Editing a helical minibinder against a DUF488 family protein

Target, a DUF488 family protein from a Chloroflexota bacterium: MKLTVSNLLEIPDIASLRVLVARKWPGLRAKEEVDQWDPDLAASAELSHLLTSKRISESKFVEQYRKELESNYSLVPWLAAIANNSGLTLVFDPSDPTTEVCVKILAEQVSVSSS

Starting binder, 64 residues: SRESLEERLERFRELKEEVRKELLAAYPNDPEKREKLEAAFDKRFARVEENMLEIMKFDEEEEQ

A model of the two together, with the target as the first chain:
């Protein structure tokens, strides 16, 4: 299994499928840096807003995001299958700091499920 | 030169079958779970393709 987490602005030149984890498409520059855009992997709009408006802590955001992933039971198996086949790079958009938290949790869960 | 979005979409469709094989290998003794995940994967493939096609609309306008 090959699994990497990368900043959209600093993606290394590696042979793996680059998937952008963001609710919103960041614009034309991202077109050349990622192979796919998958907003369903990002935290919900409501949960993301709670964190960016500072109504919840990062610790609470992580707890709730894990619950969102549990309810969407196919996401982690999907990512694990890609990581085992072509290799996977989970890309976060630094202009939305919630996306960096999301890719770290996704990478953790994909790594655990690959065994 | 960089791969076109159409070329990326075709490569993604080829990936679909390889990802299905990985799914079957992950749950060899749980056919009910495999069936549920296969249905969910079909929805994910359609969803990801839709997102890629959305991006391709802008790319096609620029290639003319």
């Amino acid at each position: 299994m090959k699994l990497t987490v990368s900043n959209l602005l600093e993606i290394p030149d590696i042979a793996s499928l680059r998937v952008l984890v963001a609710r919103k498409w960041p614009g034309l520059r991202a077109k050349e840096e990622v192979d796919q855009w998958d907003p369903d992997l990002a935290a919900s709009a409501e949960l993301s807003h709670l964190l960016t408006s500072k109504r919840i802590s990062e610790s609470k955001f992580v707890e709730q995001y894990r619950k969102e992933l549990e309810s969407n039971y196919s996401l982690v198996p999907w990512l694990a299958a890609i990581a085992n086949n072509s290799g996977l790079t989970l890309v976060f958009d630094p202009s939305d700091p919630t996306t960096e938290v999301c890719v770290k949790i996704l990478a953790e869960q994909v790594s655990v499920s690959s065994s | 030169s960089r791969e076109s979005l159409e070329e990326r979409l075709e490569r993604f469709r080829e990936l679909k079958e390889e990802v299905r094989k990985e799914l079957l290998a992950a749950y060899p003794n749980d056919p009910e779970k495999r069936e549920k995940l296969e249905a969910a994967f079909d929805k994910r493939f359609a969803r990801v393709e839709e997102n890629m096609l959305e991006i391709m609309k802008f790319d096609e306008e620029e290639e003319q």

The site on the target ran from W25 and K31 through a strand (Q36, W37, D38) to P39 and D40, and across a helical face bearing S74, P77, W78 and A81. The binder laid two helices over it. All structures and binding outcomes here were in silico predictions, not measurements. Edited positions are always the binder's, and the residues they touch are the target's.

1. R44E. The binder's R44, in helix 2, formed a salt bridge with D38 and lay against L75 and W78. The predicted interface was far worse than that of the running best, the starting design. No reliable pose emerged. The edit probably replaced attraction with repulsion beside the acidic D38, while also shortening the chain that covered W78.

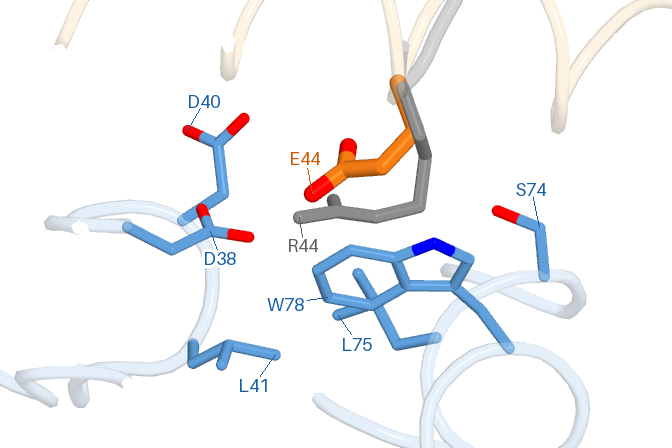
R44E near target D38, D40, L75 and W78, with the old side chain gray, the new one orange and target residues blue. These views use one predicted model apiece and draw its polar contacts as dashes; the description keeps to bonds found in a majority of the models.

2. R8P/N51S. R8 hydrogen-bonded to the backbone of K31 and V34, while N51 bonded to the backbone of W37 and touched W37 and P39. In the prediction, this binder badly underperformed the running best. Its placement was uncertain. Proline could have disrupted helix 1, and serine may have been too short to reach W37.

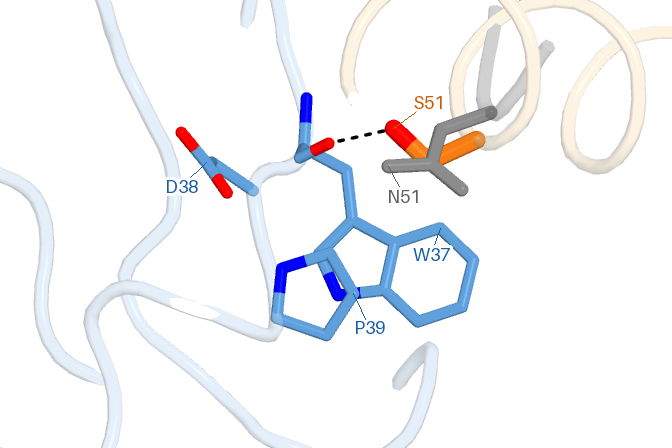
N51S beside target W37, D38 and P39.

3. F41W/R44F. F41 rested on S74, P77 and W78, next to R44 and its bridge to D38. For this variant, predicted binding strength shrank sharply. There was no dependable complex to inspect. Phenylalanine could not keep the salt bridge, and two enlarged or newly added rings may have crowded W78.

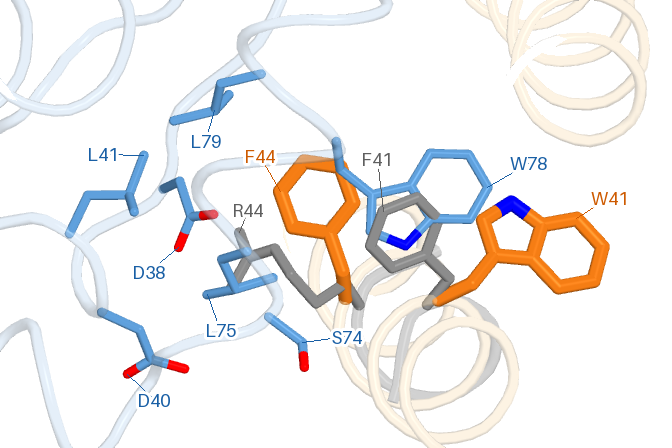
F41W/R44F near target D38, S74, L75 and W78.

4. F41M. This changed only the ring lying across S74, P77 and W78. Computed binding was weaker. M41 kept just W78, and the binder's L37 lost Y73, although its L15 reached N85 and its L23 reached P77 and A81. A flexible methionine probably covered this surface less well than a flat ring.

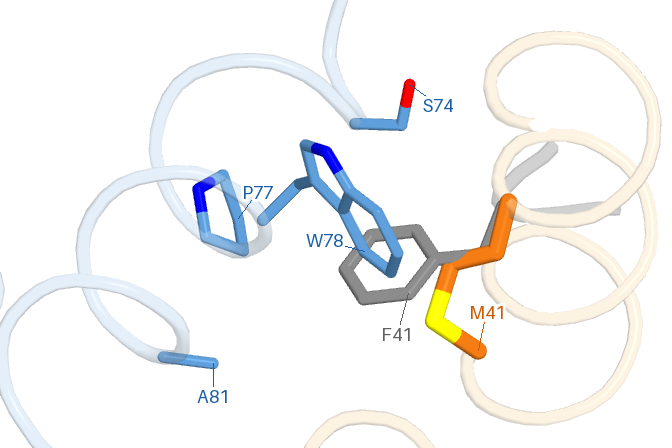
F41M with target S74, P77, W78 and A81.

5. L5F/R47E. L5 leaned on K31, and R47 was salt-bridged to D40. With both edits made, the binder was expected to grip far more loosely than the running best. No trustworthy pose was found. Putting a carboxylate opposite D40 was the likelier cause, though L5F was never tested separately.

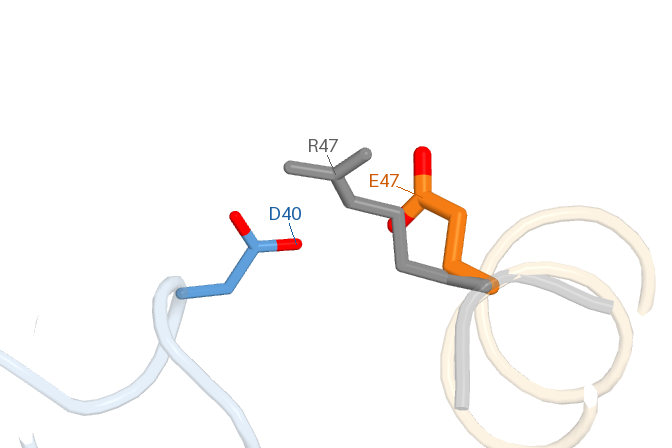
R47E opposite target D40.

6. F12H/F58I. F12, in helix 1, touched Q36 and W78, whereas F58, late in helix 2, had no lasting target contact. Following these edits, the target was predicted to be bound better, and both were carried forward. H12 only grazed Q36, but I58 settled against W25. The binder's E62 and E63 also reached L28, with E62 hydrogen-bonding to its backbone. A better-seated C-terminal end may explain the gain, though neither edit was isolated.

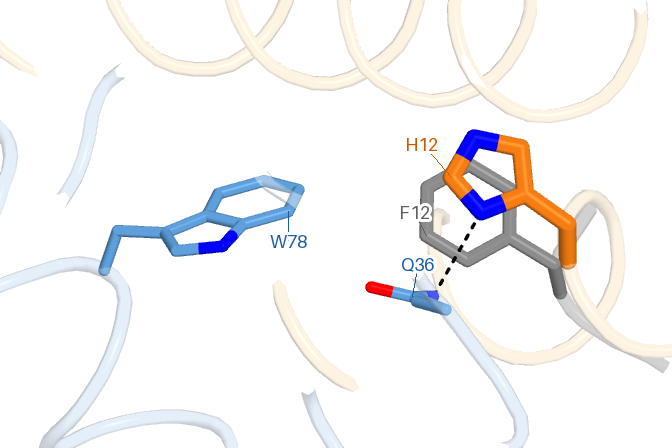
F12H beside target Q36 and W78.

7. L37R/E63R. The binder's L37 covered Y73, S74 and P77, and E63 touched L28. The modelled interface was far worse than that of the running best. The binder could not be placed with confidence. Arginine probably suited the ring surfaces of Y73 and P77 poorly, but the charge reversal at position 63 may also have mattered.

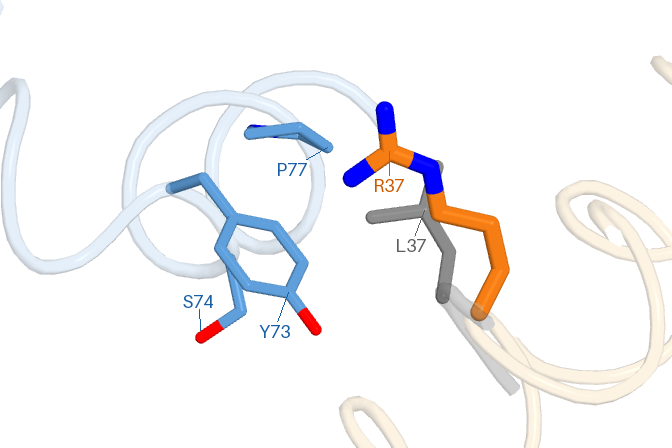
L37R with target Y73, S74 and P77.

8. R44E/N51R. R44 still bridged to D38, and N51 still bonded to the backbone of W37. As modelled, the pair fell far short of the running best. E44 sat near two like charges, D38 and D40, while R51 touched W37 and P39 without the hydrogen bond. This supported the repulsion inferred in step 1.

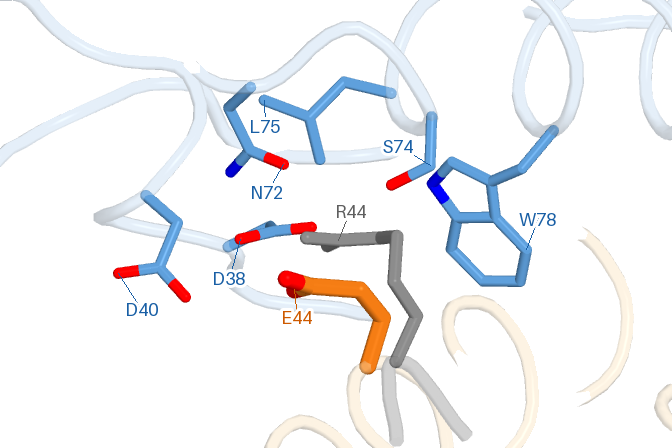
R44E near target D38, D40, L75 and W78.

9. R8K/I55N. R8 now bonded to the backbone of K31, V34 and D35, and I55 lay against W25 and W37. Predicted binding strength dropped steeply. K8 kept the bonds to K31 and V34, and N55 stayed by both tryptophans. Elsewhere, the binder's R2 gained a salt bridge to E32, but its E22 left N84 and N85 and its L37 left P77. A polar amide was plausibly a poor substitute for isoleucine against two indole rings.

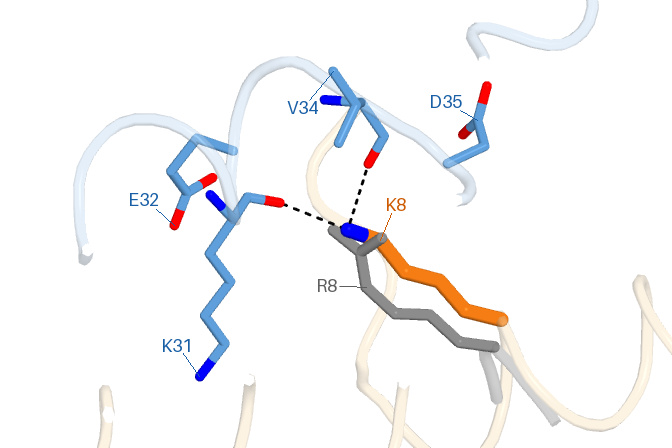
R8K with target K31, E32, V34 and D35.

10. F41Y/I55N. F41 touched P77 and W78, and I55 touched W25 and W37. The calculation gave much weaker binding. It produced no credible pose. Both edits put polar groups into greasy contacts, where shedding water may have cost more than it returned.

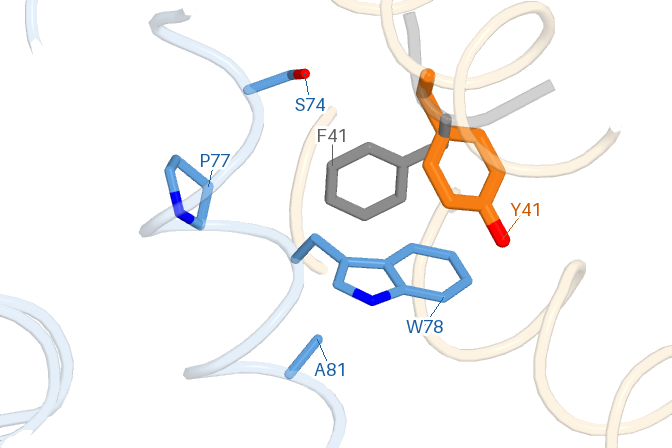
F41Y with target S74, P77, W78 and A81.

11. S1Y/L37I. S1 only brushed E32, while L37 sat on Y73, S74 and P77. This binder was expected to hold the target much more loosely than the running best. Its position was unresolved. Isoleucine branches closer to the backbone than leucine and may have fitted badly, but the new N-terminal tyrosine could not be ruled out.

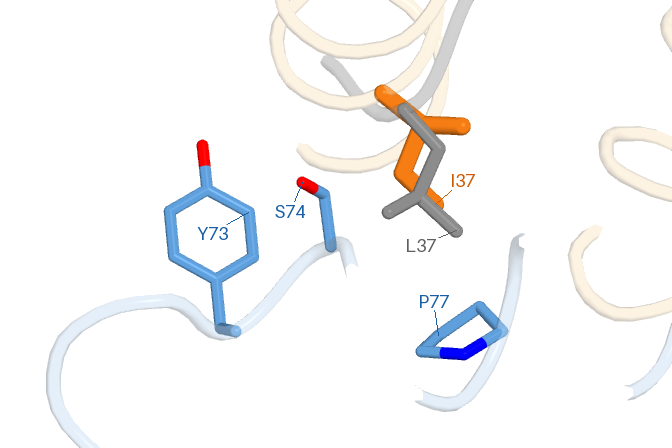
L37I beside target Y73, S74 and P77.

12. L37F/F45W. L37 occupied the Y73, S74 and P77 patch, and F45 touched W78. After these edits, the target was predicted to be bound less well than by the running best. Both larger residues kept their partners. The binder's H12, V19 and L23 gained Q36, A81 and P77 respectively, while its F41 lost P77. Extra bulk may have shifted the helices without improving the fit.

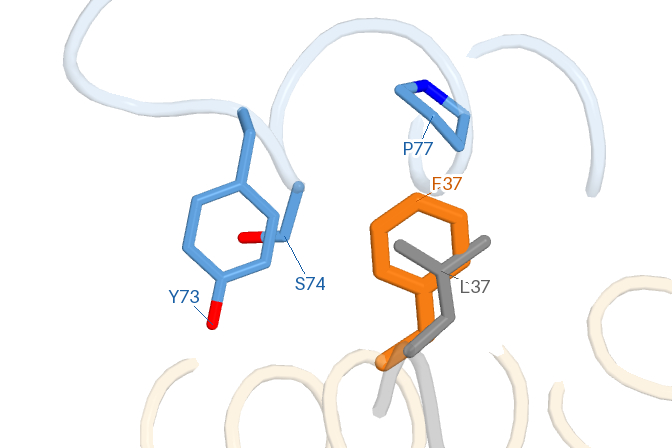
L37F against target Y73, S74 and P77.

13. L15M. The binder's L15, in helix 1, touched L17 on a target strand. The predicted interface was better than that of the running best, so M15 was kept. It made only glancing contact with I82 and N85. The binder's L23 gained P77 and its M52 gained Q36, while F41 lost P77. A small resettling of the helices was possible, but these contacts did not clearly explain the gain.

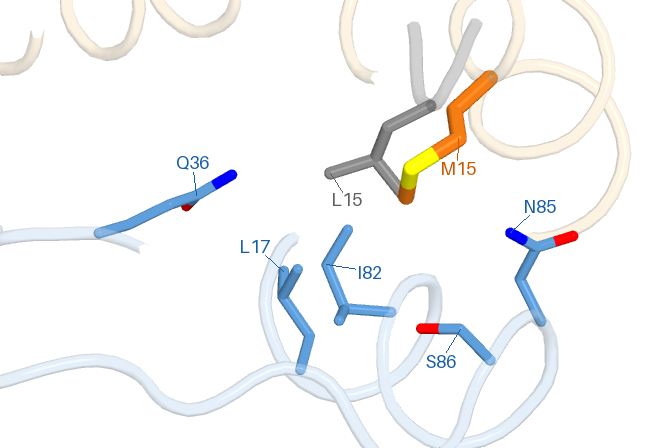
L15M among target L17, Q36, I82, N85 and S86.

14. L37A/I55Y. L37 lay on Y73, S74 and P77, and I55 on W25 and W37. By prediction, the variant performed far below the running best. No convincing complex formed. Alanine probably left one patch uncovered, and tyrosine may have been too large for the other.

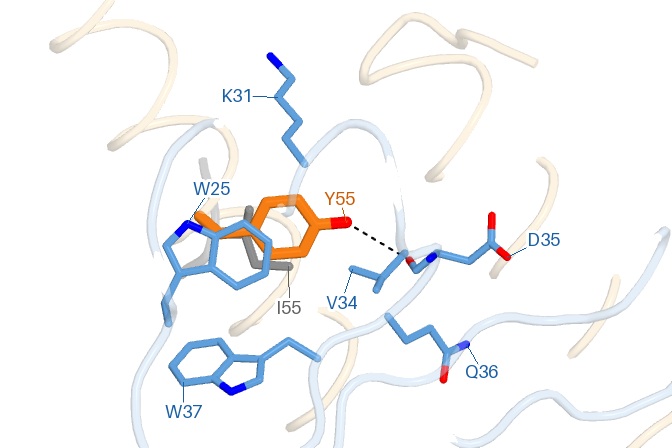
I55Y near target W25, K31 and W37.

15. D59I. D59, near the end of helix 2, hydrogen-bonded to W25 and touched L28. Modelled binding strength fell a long way. I59 contacted L28 and K31 but could not make that bond. The binder's K36 also lost Y73 and its E54 lost W37, while its R2 gained R18. The polar link to W25 was probably worth more than added hydrophobic surface.

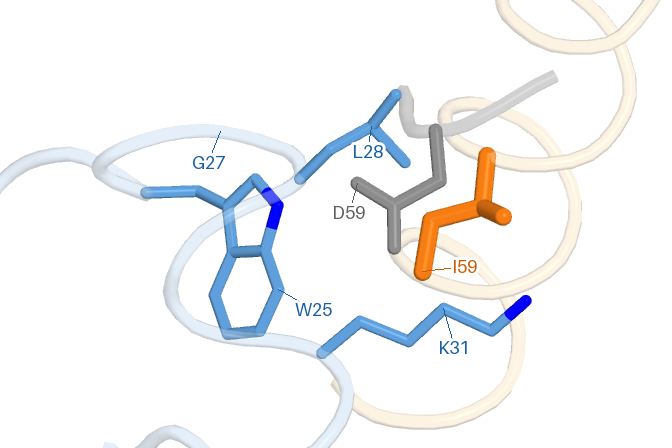
D59I with target W25, G27, L28 and K31.

16. R8K/V19I. In the running best, R8 bonded to the backbone of K31, and V19 touched W78. Computed binding was tighter, and both edits were carried forward. K8 bonded to the backbone of K31 and V34 and touched D35, despite the like charge of R18 nearby. I19 stayed on W78, perhaps filling the space better, while the binder's M52 left Q36. Neither edit earned sole credit, but R8K being acceptable here pointed to I55N as the trouble in step 9.

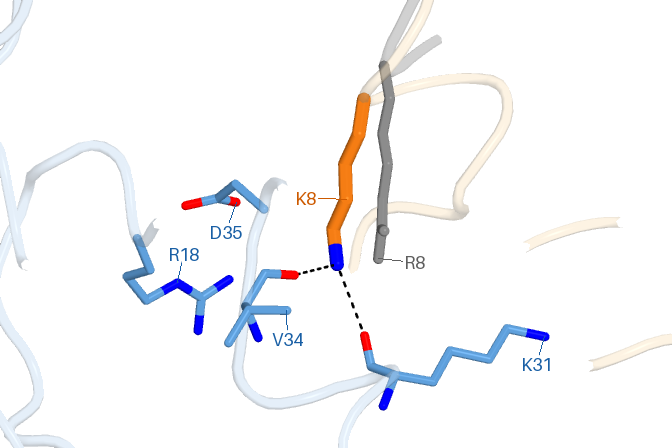
R8K near target R18, K31, V34 and D35.

17. N51R. N51 held its hydrogen bond to the backbone of W37 and touched W37 and P39. With arginine there, the predicted grip was looser than that of the running best. R51 kept both surface contacts and added a salt bridge to D40, and the binder's D59 lay closer against W25, but the backbone bond was gone. The new charge pair apparently did not compensate for it.

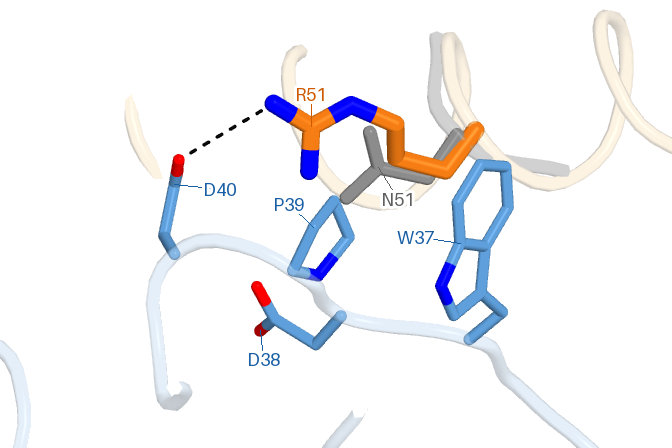
N51R with target W37, D38, P39 and D40.

18. K16V. K16, in helix 1, had no persistent contact with the target. Following the edit, the target was expected to be bound far worse. V16 reached W78, while the binder's I19 moved off W78 to A81 and N85. Its K8 lost D35 and its E22 lost A81. Valine may have pulled helix 1 out of position, and it is also a poorer helix former than lysine.

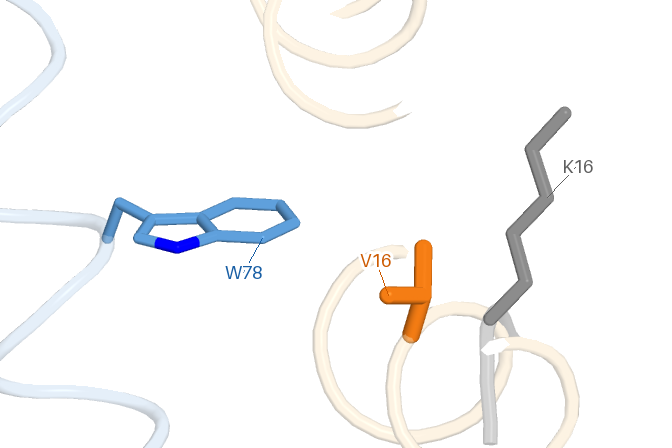
K16V beside target W78.

19. F41Y/N51R. F41 rested on W78, and N51 bonded to the backbone of W37. The predicted interface was far worse than that of the running best. Y41 still touched W78, and R51 touched W37 and P39 without a hydrogen bond or salt bridge. The binder's H12 and I19 both lost W78, with I19 moving to N85, and its K36 lost Y73. Since N51R alone cost less, the tyrosine hydroxyl probably added a penalty.

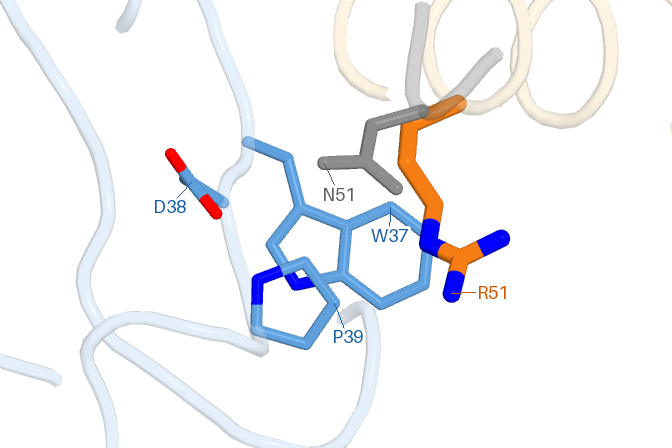
N51R near target W37, D38 and P39.

The best design overall came from step 16 and carried R8K/F12H/L15M/V19I/F58I. It was predicted to bind far better than the start, with a confidently modelled interface.

Final binder: SRESLEEKLERHREMKEEIRKELLAAYPNDPEKREKLEAAFDKRFARVEENMLEIMKIDEEEEQ

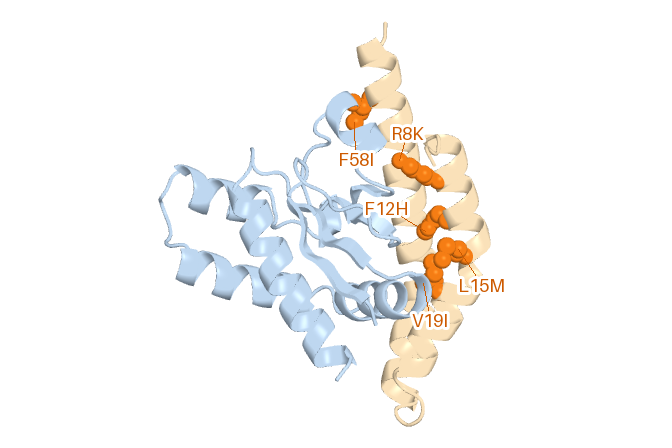
The final complex, with the target pale blue, the binder pale orange and the side chains that differ from the start as orange spheres.

The predictions favored a mostly hydrophobic cover over the target's W78, supplied by the binder's I19, F41, F45 and V48, with H12 alongside and hydrogen-bonded to Q36. Phenylalanine was preferred at 41. Leucine at 37 suited Y73, S74 and P77, although its alternatives were only tried in pairs. Isoleucine at 55 suited W25 and W37, with I58 also on W25. Methionine was favored at 15, for unclear reasons.

Around those patches, the predictions favored positive side chains at 44 and 47 facing the target's D38 and D40. They also favored well-placed hydrogen bonds: the binder's K8 to the backbone of K31 and V34, its N51 to the backbone of W37, and its D59 to W25. They disfavored acids opposite the two aspartates, polar groups or extra bulk in the hydrophobic patches, valine at 16, and trading the bonds at 51 or 59 for a new salt bridge or more greasy surface.